# Nanobody substitutions against a sigma-70 family sigma factor

The nanobody covered a largely helical surface of a sigma-70 family RNA polymerase sigma factor from Actinomycetes, possibly a single domain of that protein. The surface combined exposed leucines and aromatic rings with polar and charged side chains.

Target sequence: EEGVEYRESLKPLLEELPPREKKILLLRFFGNMTQSQIAQEVGISQMHVSRLLARTLAQLRDKLLVEE

Starting nanobody (VHH): QVQLVETGGGLVQAGGSLRLSCAASGNISSFLILGWYRQAPGKQRELVAAILGRRITNYADSVQGRFTISRDNAKNAVYLQMNSLTPEDTAVYFCNAHRLEGPGGEILEEYWGQGTQVTVSS

Structure prediction before any mutation:
């Protein structure tokens, strides 16, 4: 199934992501897929997946690393 | 380069507990994804637990409720607390980490430890 269950704390972080970047992050972290597997799933190169994942994580980095 | 070293493995009776530790040679406070994987003989390596950022966690169904991943930036370490162990948990456990590298953080690098053996006897 395409439905991905994830923690509520992640939803606000995802709301500003473009759909493809959101999908890649969810597949990597919750789907436990390698970047190569994600590339096959979304129809782009593994190098492109790697770049999109890095950009997405860089965008979220400060919010992900906040100490509370 | 970052090196990851696992400790805390060993032999334990079913129903027992172990805590695995993963020490990093670099500063883990900047790591975005930290995790534990395991590989039993003849099986593929599988995710056990991961933490995204400081507090967003994901666990394999088989360990949910029994294992807890945590990170301690002050001690520069990642932990896996394993409770209610069964023989099916017997495997080599690997620490895994991801960090953004390069002059603009444009590369997501992945690091693996060498593994530590966990054996759960019946």
């Amino acid at each position: 199934e395409e439905g991905v269950e994830y923690r509520e704390s992640l939803k606000p972080l995802l709301e500003e992501l473009p759909p493809r970047e959101k999908k890649i992050l969810l597949l990597r972290f919750f789907g436990n897929m390698t970047q190569s597997q994600i590339a096959q799933e979304v129809g782009i190169s593994q190098m492109h997946v790697s770049r999109l994942l890095a950009r997405t994580l860089a965008q979220l980095r400060d919010k992900l690393l906040v100490e509370e | 380069q970052v090196q990851l070293v696992e400790t805390g493995g060993g032999l334990v009776q079913a129903g027992g507990s172990l805590r695995l530790s993963c020490a990093a040679s670099g500063n883990i406070s900047s790591f975005l994804i930290l995790g534990w994987y395991r590989q039993a003989p003849g099986k593929q390596r599988e995710l056990v637990a991961a933490i995204l950022g400081r507090r967003i966690t994901n666990y394999a169904d088989s360990v949910q409720g029994r294992f807890t991943i945590s990170r301690d930036n002050a001690k520069n370490a990642v932990y896996l607390q394993m409770n209610s162990l069964t023989p099916e948990d017997t495997a080599v456990y690997f620490c895994n980490a991801h960090r953004l590298e390069g002059p603009g953080g444009e590369i997501l690098e992945e690091y693996w430890g060498q593994g530590t053996q966990v054996t759960v006897s019946s």

All complexes described here were modeled, and the binding outcomes are predictions drawn from them, not measurements. Residues are numbered sequentially along each chain, without an antibody numbering scheme. Every substitution was in the binder, and each mutant was built on and compared with the reference, the best design up to that point.

## I56→L and E109→R

The mutant with I56→L and E109→R ranked lower than the starting design. In CDR2, I56 had rested against target L10, while E109 in CDR3 had no lasting partner. No reliable pose emerged, so the effects of reshaping one side chain and reversing the other's charge could not be separated.

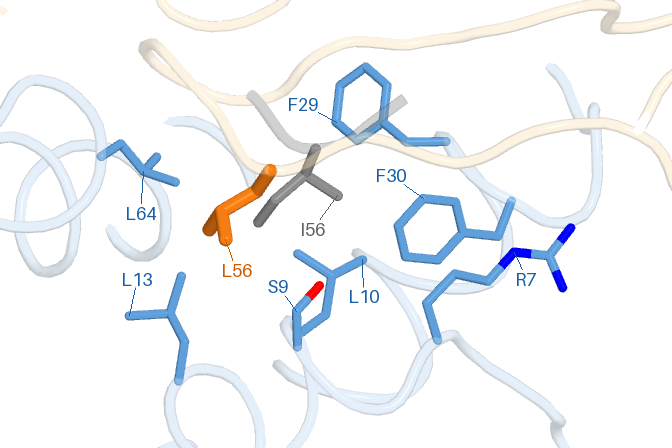
I56→L near target L10 and F29, with the old side chain gray, the new one orange and target residues blue. Dashes in these pictures mark polar contacts in a single prediction; a bond that most other predictions lack is treated as absent in the text.

## I51→K and T57→D

Combining I51→K and T57→D in CDR2 was predicted to be deleterious. I51 had only grazed target F29, and T57 had hydrogen-bonded to target R7. Aspartate might suit an arginine, but the mutant's placement was uncertain. Position 51 usually faces a nanobody's core, where lysine may have been costly.

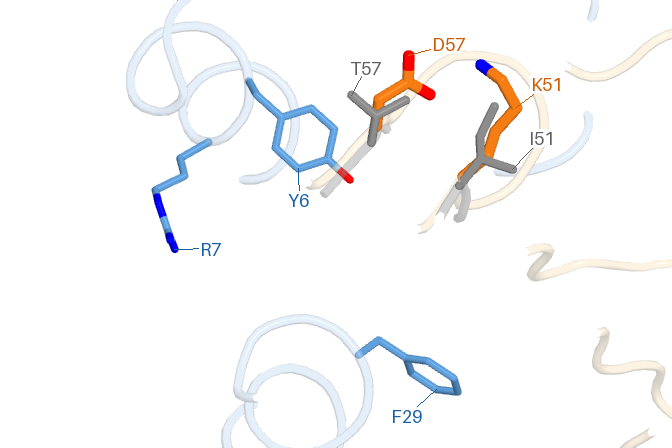
I51→K and T57→D beside target Y6, R7 and F29.

## R54→P and N58→D

R54→P with N58→D was far inferior by the score. R54 had made a backbone hydrogen bond with target L64 and a salt bridge with E67, while N58 had bonded to the backbone of target F29. The model could not place the mutant reliably. Proline lacks a backbone NH and aspartate lacks asparagine's donor group, so either could have broken a CDR2 hydrogen bond.

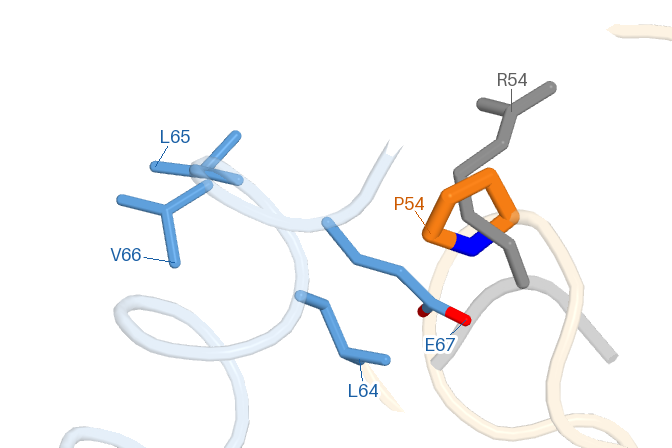
R54→P beside target L64 through E67.

## F31→W and L32→E

The CDR1 substitutions F31→W and L32→E ranked much lower. F31 had only skimmed target L65, but L32 had nestled against target L57, R61 and L65. With no dependable pose, the likeliest explanation was the cost of putting a carboxylate on that mostly nonpolar patch.

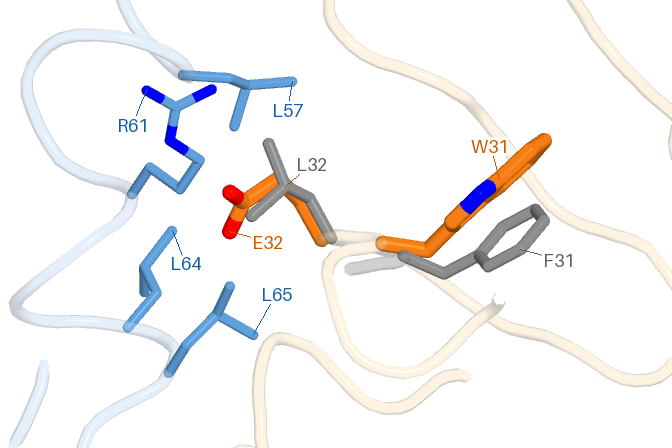
F31→W and L32→E, overlaid on the reference pose, near target L57, R61, L64 and L65.

## I56→L and N58→R

A mutant carrying I56→L and N58→R was predicted to bind more weakly. I56 had contacted target L10, and N58 had lain against target F29 and F30. The new pose was unresolved, though a long, charged arginine may have fitted poorly beside those rings.

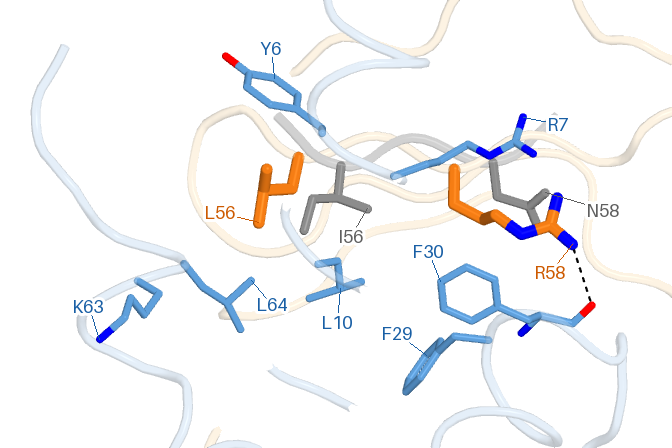
I56→L and N58→R near target L10, F29 and F30.

## S30→G and H98→E

S30→G together with H98→E was predicted to be beneficial, and this mutant became the reference. Position 30 in CDR1 brushed target L65 both before and after. In CDR3, H98 had hydrogen-bonded to target R28, whereas E98 formed a salt bridge with it and also bonded to target Q35.

Binder E110 gave up its own salt bridge to R28, binder Y37 gained a hydrogen bond to it, and binder I33 shifted from target F29 to R28. Better pairing of that arginine plausibly helped, although glycine's share was not isolated.

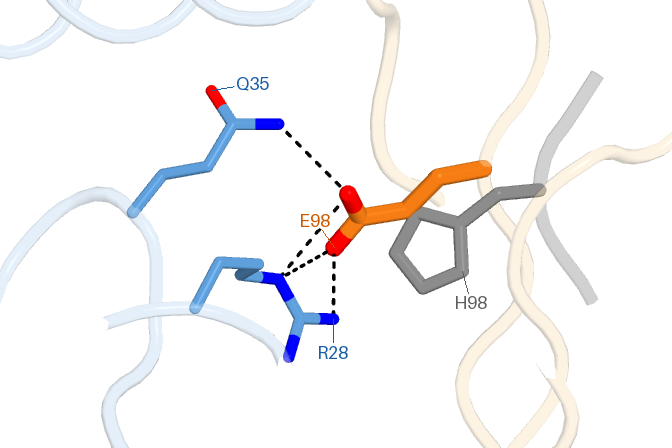
H98→E with target R28 and Q35.

## R54→F and R55→L

The pair R54→F and R55→L was inferior by the score. F54 kept the backbone bond to target L64 and extended its contact from L65 to V66 and E67. In the reference, R55 had lain against target Y6 and formed a salt bridge with E68, but L55 made only glancing contacts. Losing that charge pair may have outweighed the ring's extra coverage.

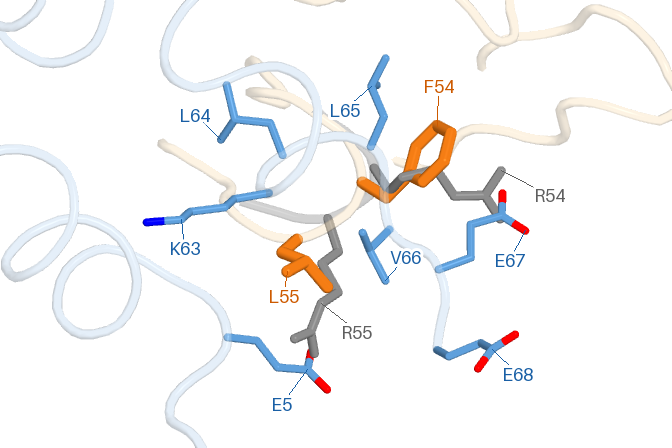
R54→F and R55→L along target K63 through E68.

## R54→Y and I56→L

With R54→Y and I56→L, the mutant ranked higher and replaced the reference. Y54 preserved the backbone bond to target L64 and lay across L65, V66 and E67, where arginine had packed only against L65. L56 contacted target R7 and F29, in place of isoleucine's Y6, L10 and F29.

A broad ring probably suited this extended stretch of the target, and this time R55 was retained. Since I56→L had also appeared in two lower-ranking mutants, its own value remained unclear.

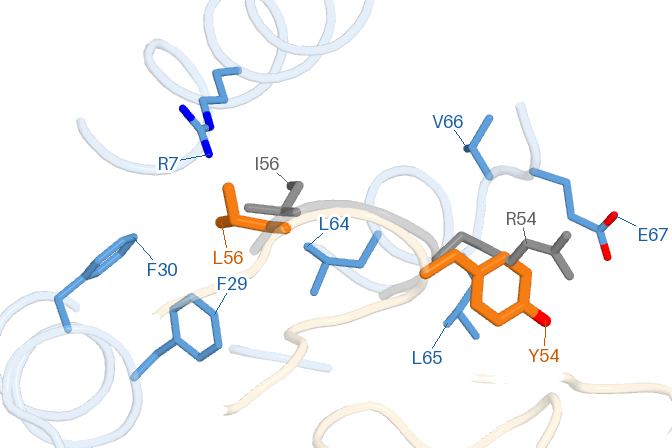
R54→Y and I56→L with target R7, F29 and L64 through E67.

## G30→L and E110→Q

G30→L plus E110→Q was predicted to be strongly deleterious. Position 30 stayed at the edge of the interface. E110 had hydrogen-bonded to target Q46, whereas Q110 merely grazed target R28, which also lost its contacts with binder I33 and N96. Removing a negative charge may have unsettled this polar network, or leucine may have constrained CDR1.

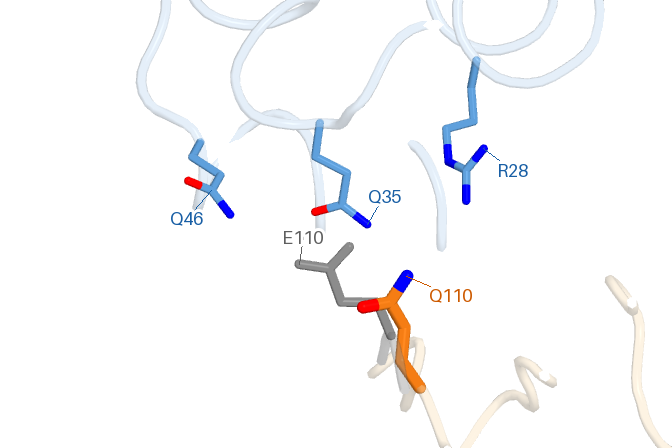
E110→Q near target R28, Q35 and Q46.

## I33→L and L52→G

The mutant with I33→L and L52→G ranked far lower. I33 had touched target R28 and L57, and L52 had spanned target F29 and L64. No trustworthy pose was found. Glycine removed a whole hydrophobic side chain from the middle of the interface, probably the more disruptive change.

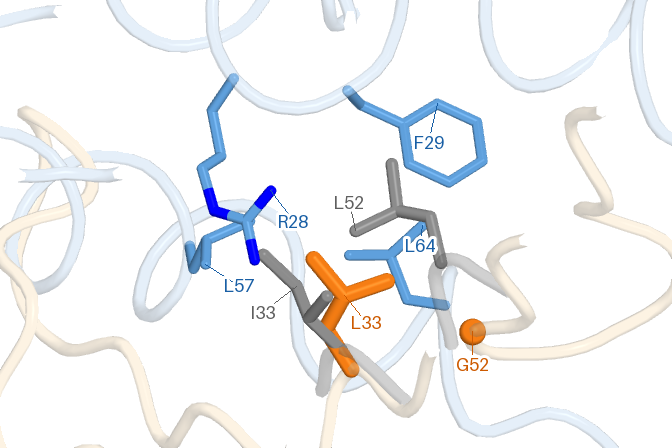
I33→L and L52→G, overlaid on the reference pose, with target R28, F29, L57 and L64.

## I51→M and R55→L

Weaker binding was predicted for I51→M with R55→L. Like isoleucine, M51 scarcely reached target F29. L55 found hydrophobic partners in target L10 and L64 but lost arginine's contact with Y6 and its salt bridge to E68. This second decline with leucine suggested a preference for positive charge near the target's acidic ends.

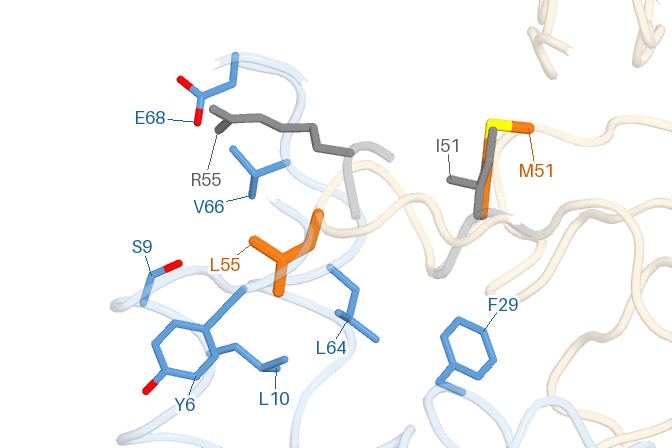
I51→M and R55→L near target Y6, L10, F29, L64 and E68.

## R55→Q and L100→I

R55→Q with L100→I was markedly inferior by the score. Q55 still touched target Y6 but could not form the salt bridge with E68. In CDR3, L100 had sat on target A54 and A58, while I100 shifted to L57 and A58. Both the missing charge and the altered fit on the helix could have contributed.

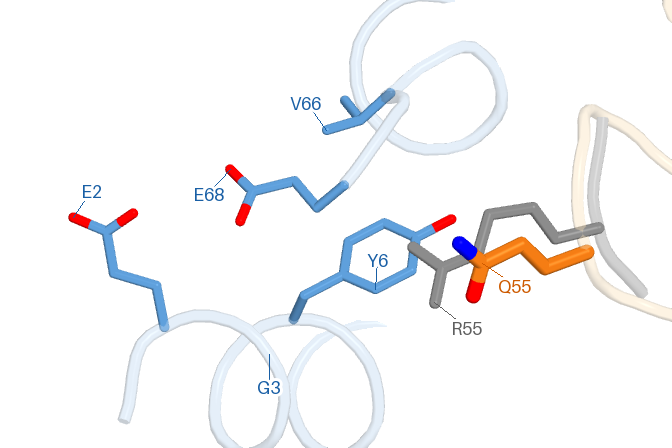
R55→Q near target Y6 and E68.

## S29→D and L100→Y

Introducing S29→D and L100→Y was predicted to weaken binding greatly. S29 in CDR1 had made only faint contact with target L65, and L100 had covered the small side chains of target A54 and A58. The pose became uncertain; tyrosine may have been too bulky for so close an approach to the helix.

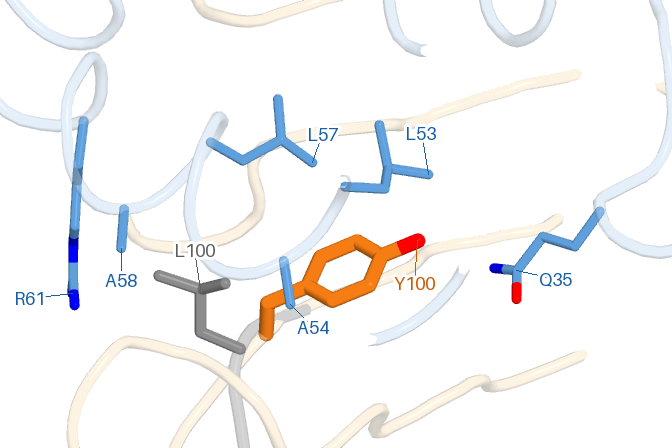
L100→Y beside target A54, L57, A58 and R61.

## L32→D and Y54→V

The L32→D and Y54→V mutant ranked much lower. L32 had been surrounded by target L57, R61, L64 and L65, and Y54 had covered target L65 through E67. No convincing complex was obtained. A charge on the leucine patch and the loss of the ring probably both worked against the fit.

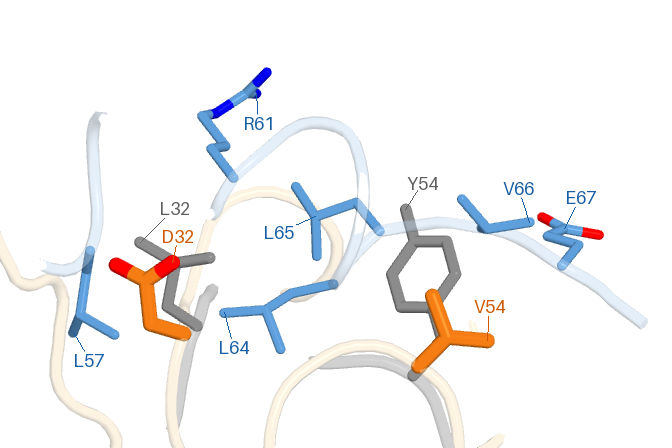
L32→D and Y54→V, overlaid on the reference pose, with target L57, R61 and L64 through E67.

## Y54→D and I107→D

Y54→D alongside I107→D was predicted to be highly deleterious. I107 in CDR3 had only brushed the target around S50 and A54, whereas Y54 had made substantial contact with the target's C-terminal tail. The mutant had no settled pose. Aspartate at 54 offered little nonpolar surface and may have repelled target E67.

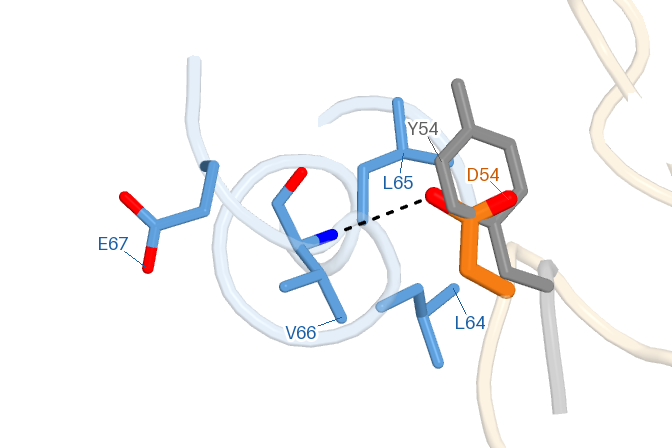
Y54→D beside target L64 through E67.

## L56→H and N96→Y

The substitutions L56→H and N96→Y proved far inferior by the score. H56 touched target S9 and L10 instead of leucine's partners, R7 and F29. In CDR3, N96 had hydrogen-bonded to target R28, which Y96 hardly contacted. Binder L108 also lost its backbone bond to target S50, suggesting that the bulkier residues had disturbed the wider fit.

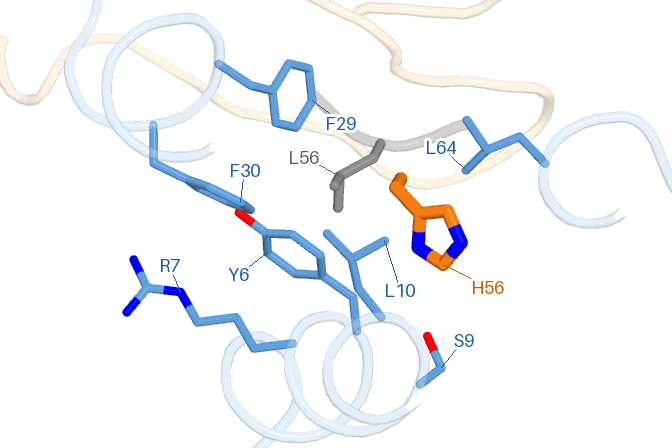
L56→H near target R7, S9, L10 and F29.

## L32→I and N58→M

L32→I paired with N58→M was predicted to bind much more weakly. I32 kept all of leucine's target partners. M58 lay against target F29 and F30 but lacked asparagine's hydrogen bonds to the F29 backbone and to target N32. Binder L56 also slipped off F29. The lost polar bonds were the more evident cause, though isoleucine's shape could have mattered.

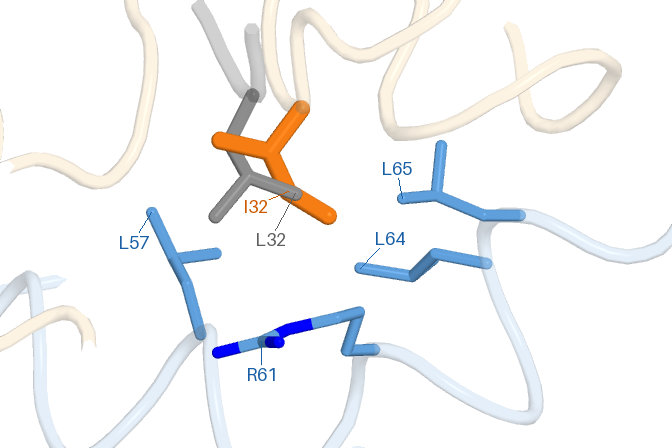
L32→I with target L57, R61, L64 and L65.

## A50→F and N96→L

The mutant with A50→F and N96→L was superior by the score and became the reference. In CDR2, A50 had touched target F29, while F50 reached both F29 and Y6. Binder L52 also gained contact with Y6, and binder I33 returned to F29.

L96 gave up the hydrogen bond to target R28, so that bond was evidently dispensable here. The enlarged aromatic cluster plausibly explained the gain, although neither substitution was tested alone.

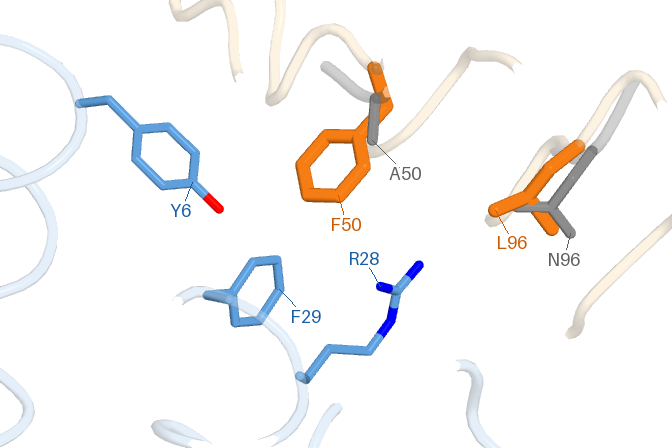
A50→F and N96→L with target Y6, R28 and F29.

## N58→D and E106→R

N58→D with E106→R ranked far lower. In this reference N58 had hydrogen-bonded to target Y6 and N32, while E106 in CDR3 had lightly touched target R51 and A54. The mutant could not be positioned with confidence. Aspartate again removed a hydrogen-bond donor, and R106 may have been repelled by R51.

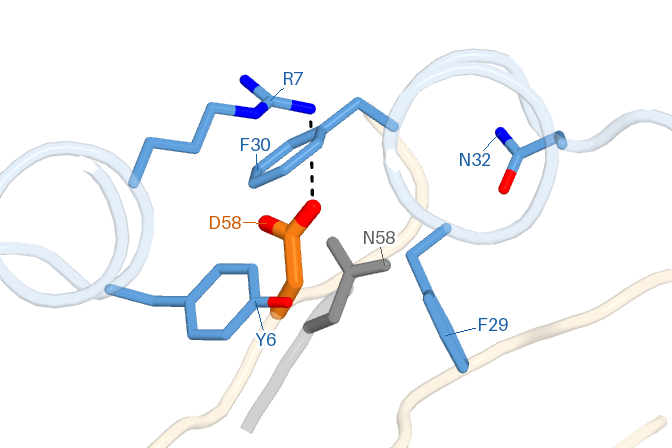
N58→D near target Y6, F29 and N32.

## The final design

The best design carried S30→G, A50→F, R54→Y, I56→L, N96→L and H98→E. It ranked far higher than the starting nanobody, and its interface was predicted with confidence.

Final sequence: QVQLVETGGGLVQAGGSLRLSCAASGNISGFLILGWYRQAPGKQRELVAFILGYRLTNYADSVQGRFTISRDNAKNAVYLQMNSLTPEDTAVYFCLAERLEGPGGEILEEYWGQGTQVTVSS

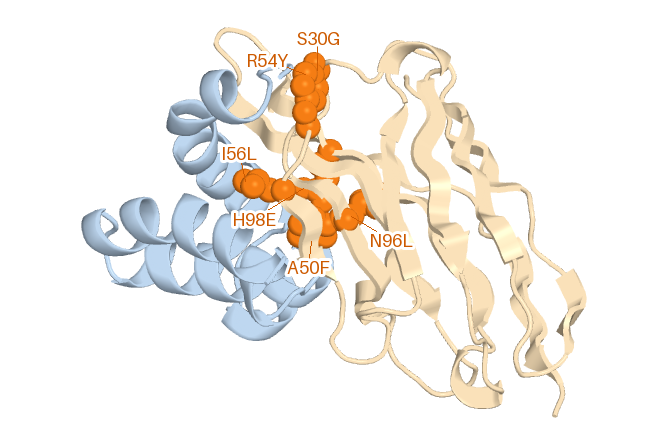
The final complex, with the target pale blue, the binder pale orange and side chains that differ from the start as orange spheres.

## What the predictions favored

Because substitutions came in pairs, preferences at single positions remain inferences. The predictions favored hydrophobic coverage of two target patches. Binder F50, L52 and I33 gathered around target F29, with F50, L52 and L56 covering Y6. Along the target's last helix, binder L32 met L57, R61, L64 and L65, while binder L100 and L108 closed over A54. An aromatic residue at binder position 54 covered the tail beyond, keeping its backbone bond to L64.

The favored polar contacts were binder E98 with target R28 and Q35, binder E110 with target Q46, and binder N58 with target Y6 and N32. Arginine was preferred at binder position 55, where it finally paired with target E5.

The predictions argued against acidic residues at binder positions 32 and 54, proline or valine at 54, glycine at 52 and uncharged residues at 55. Every mutant that replaced N58 or L100 also ranked lower, even when the change was chemically conservative.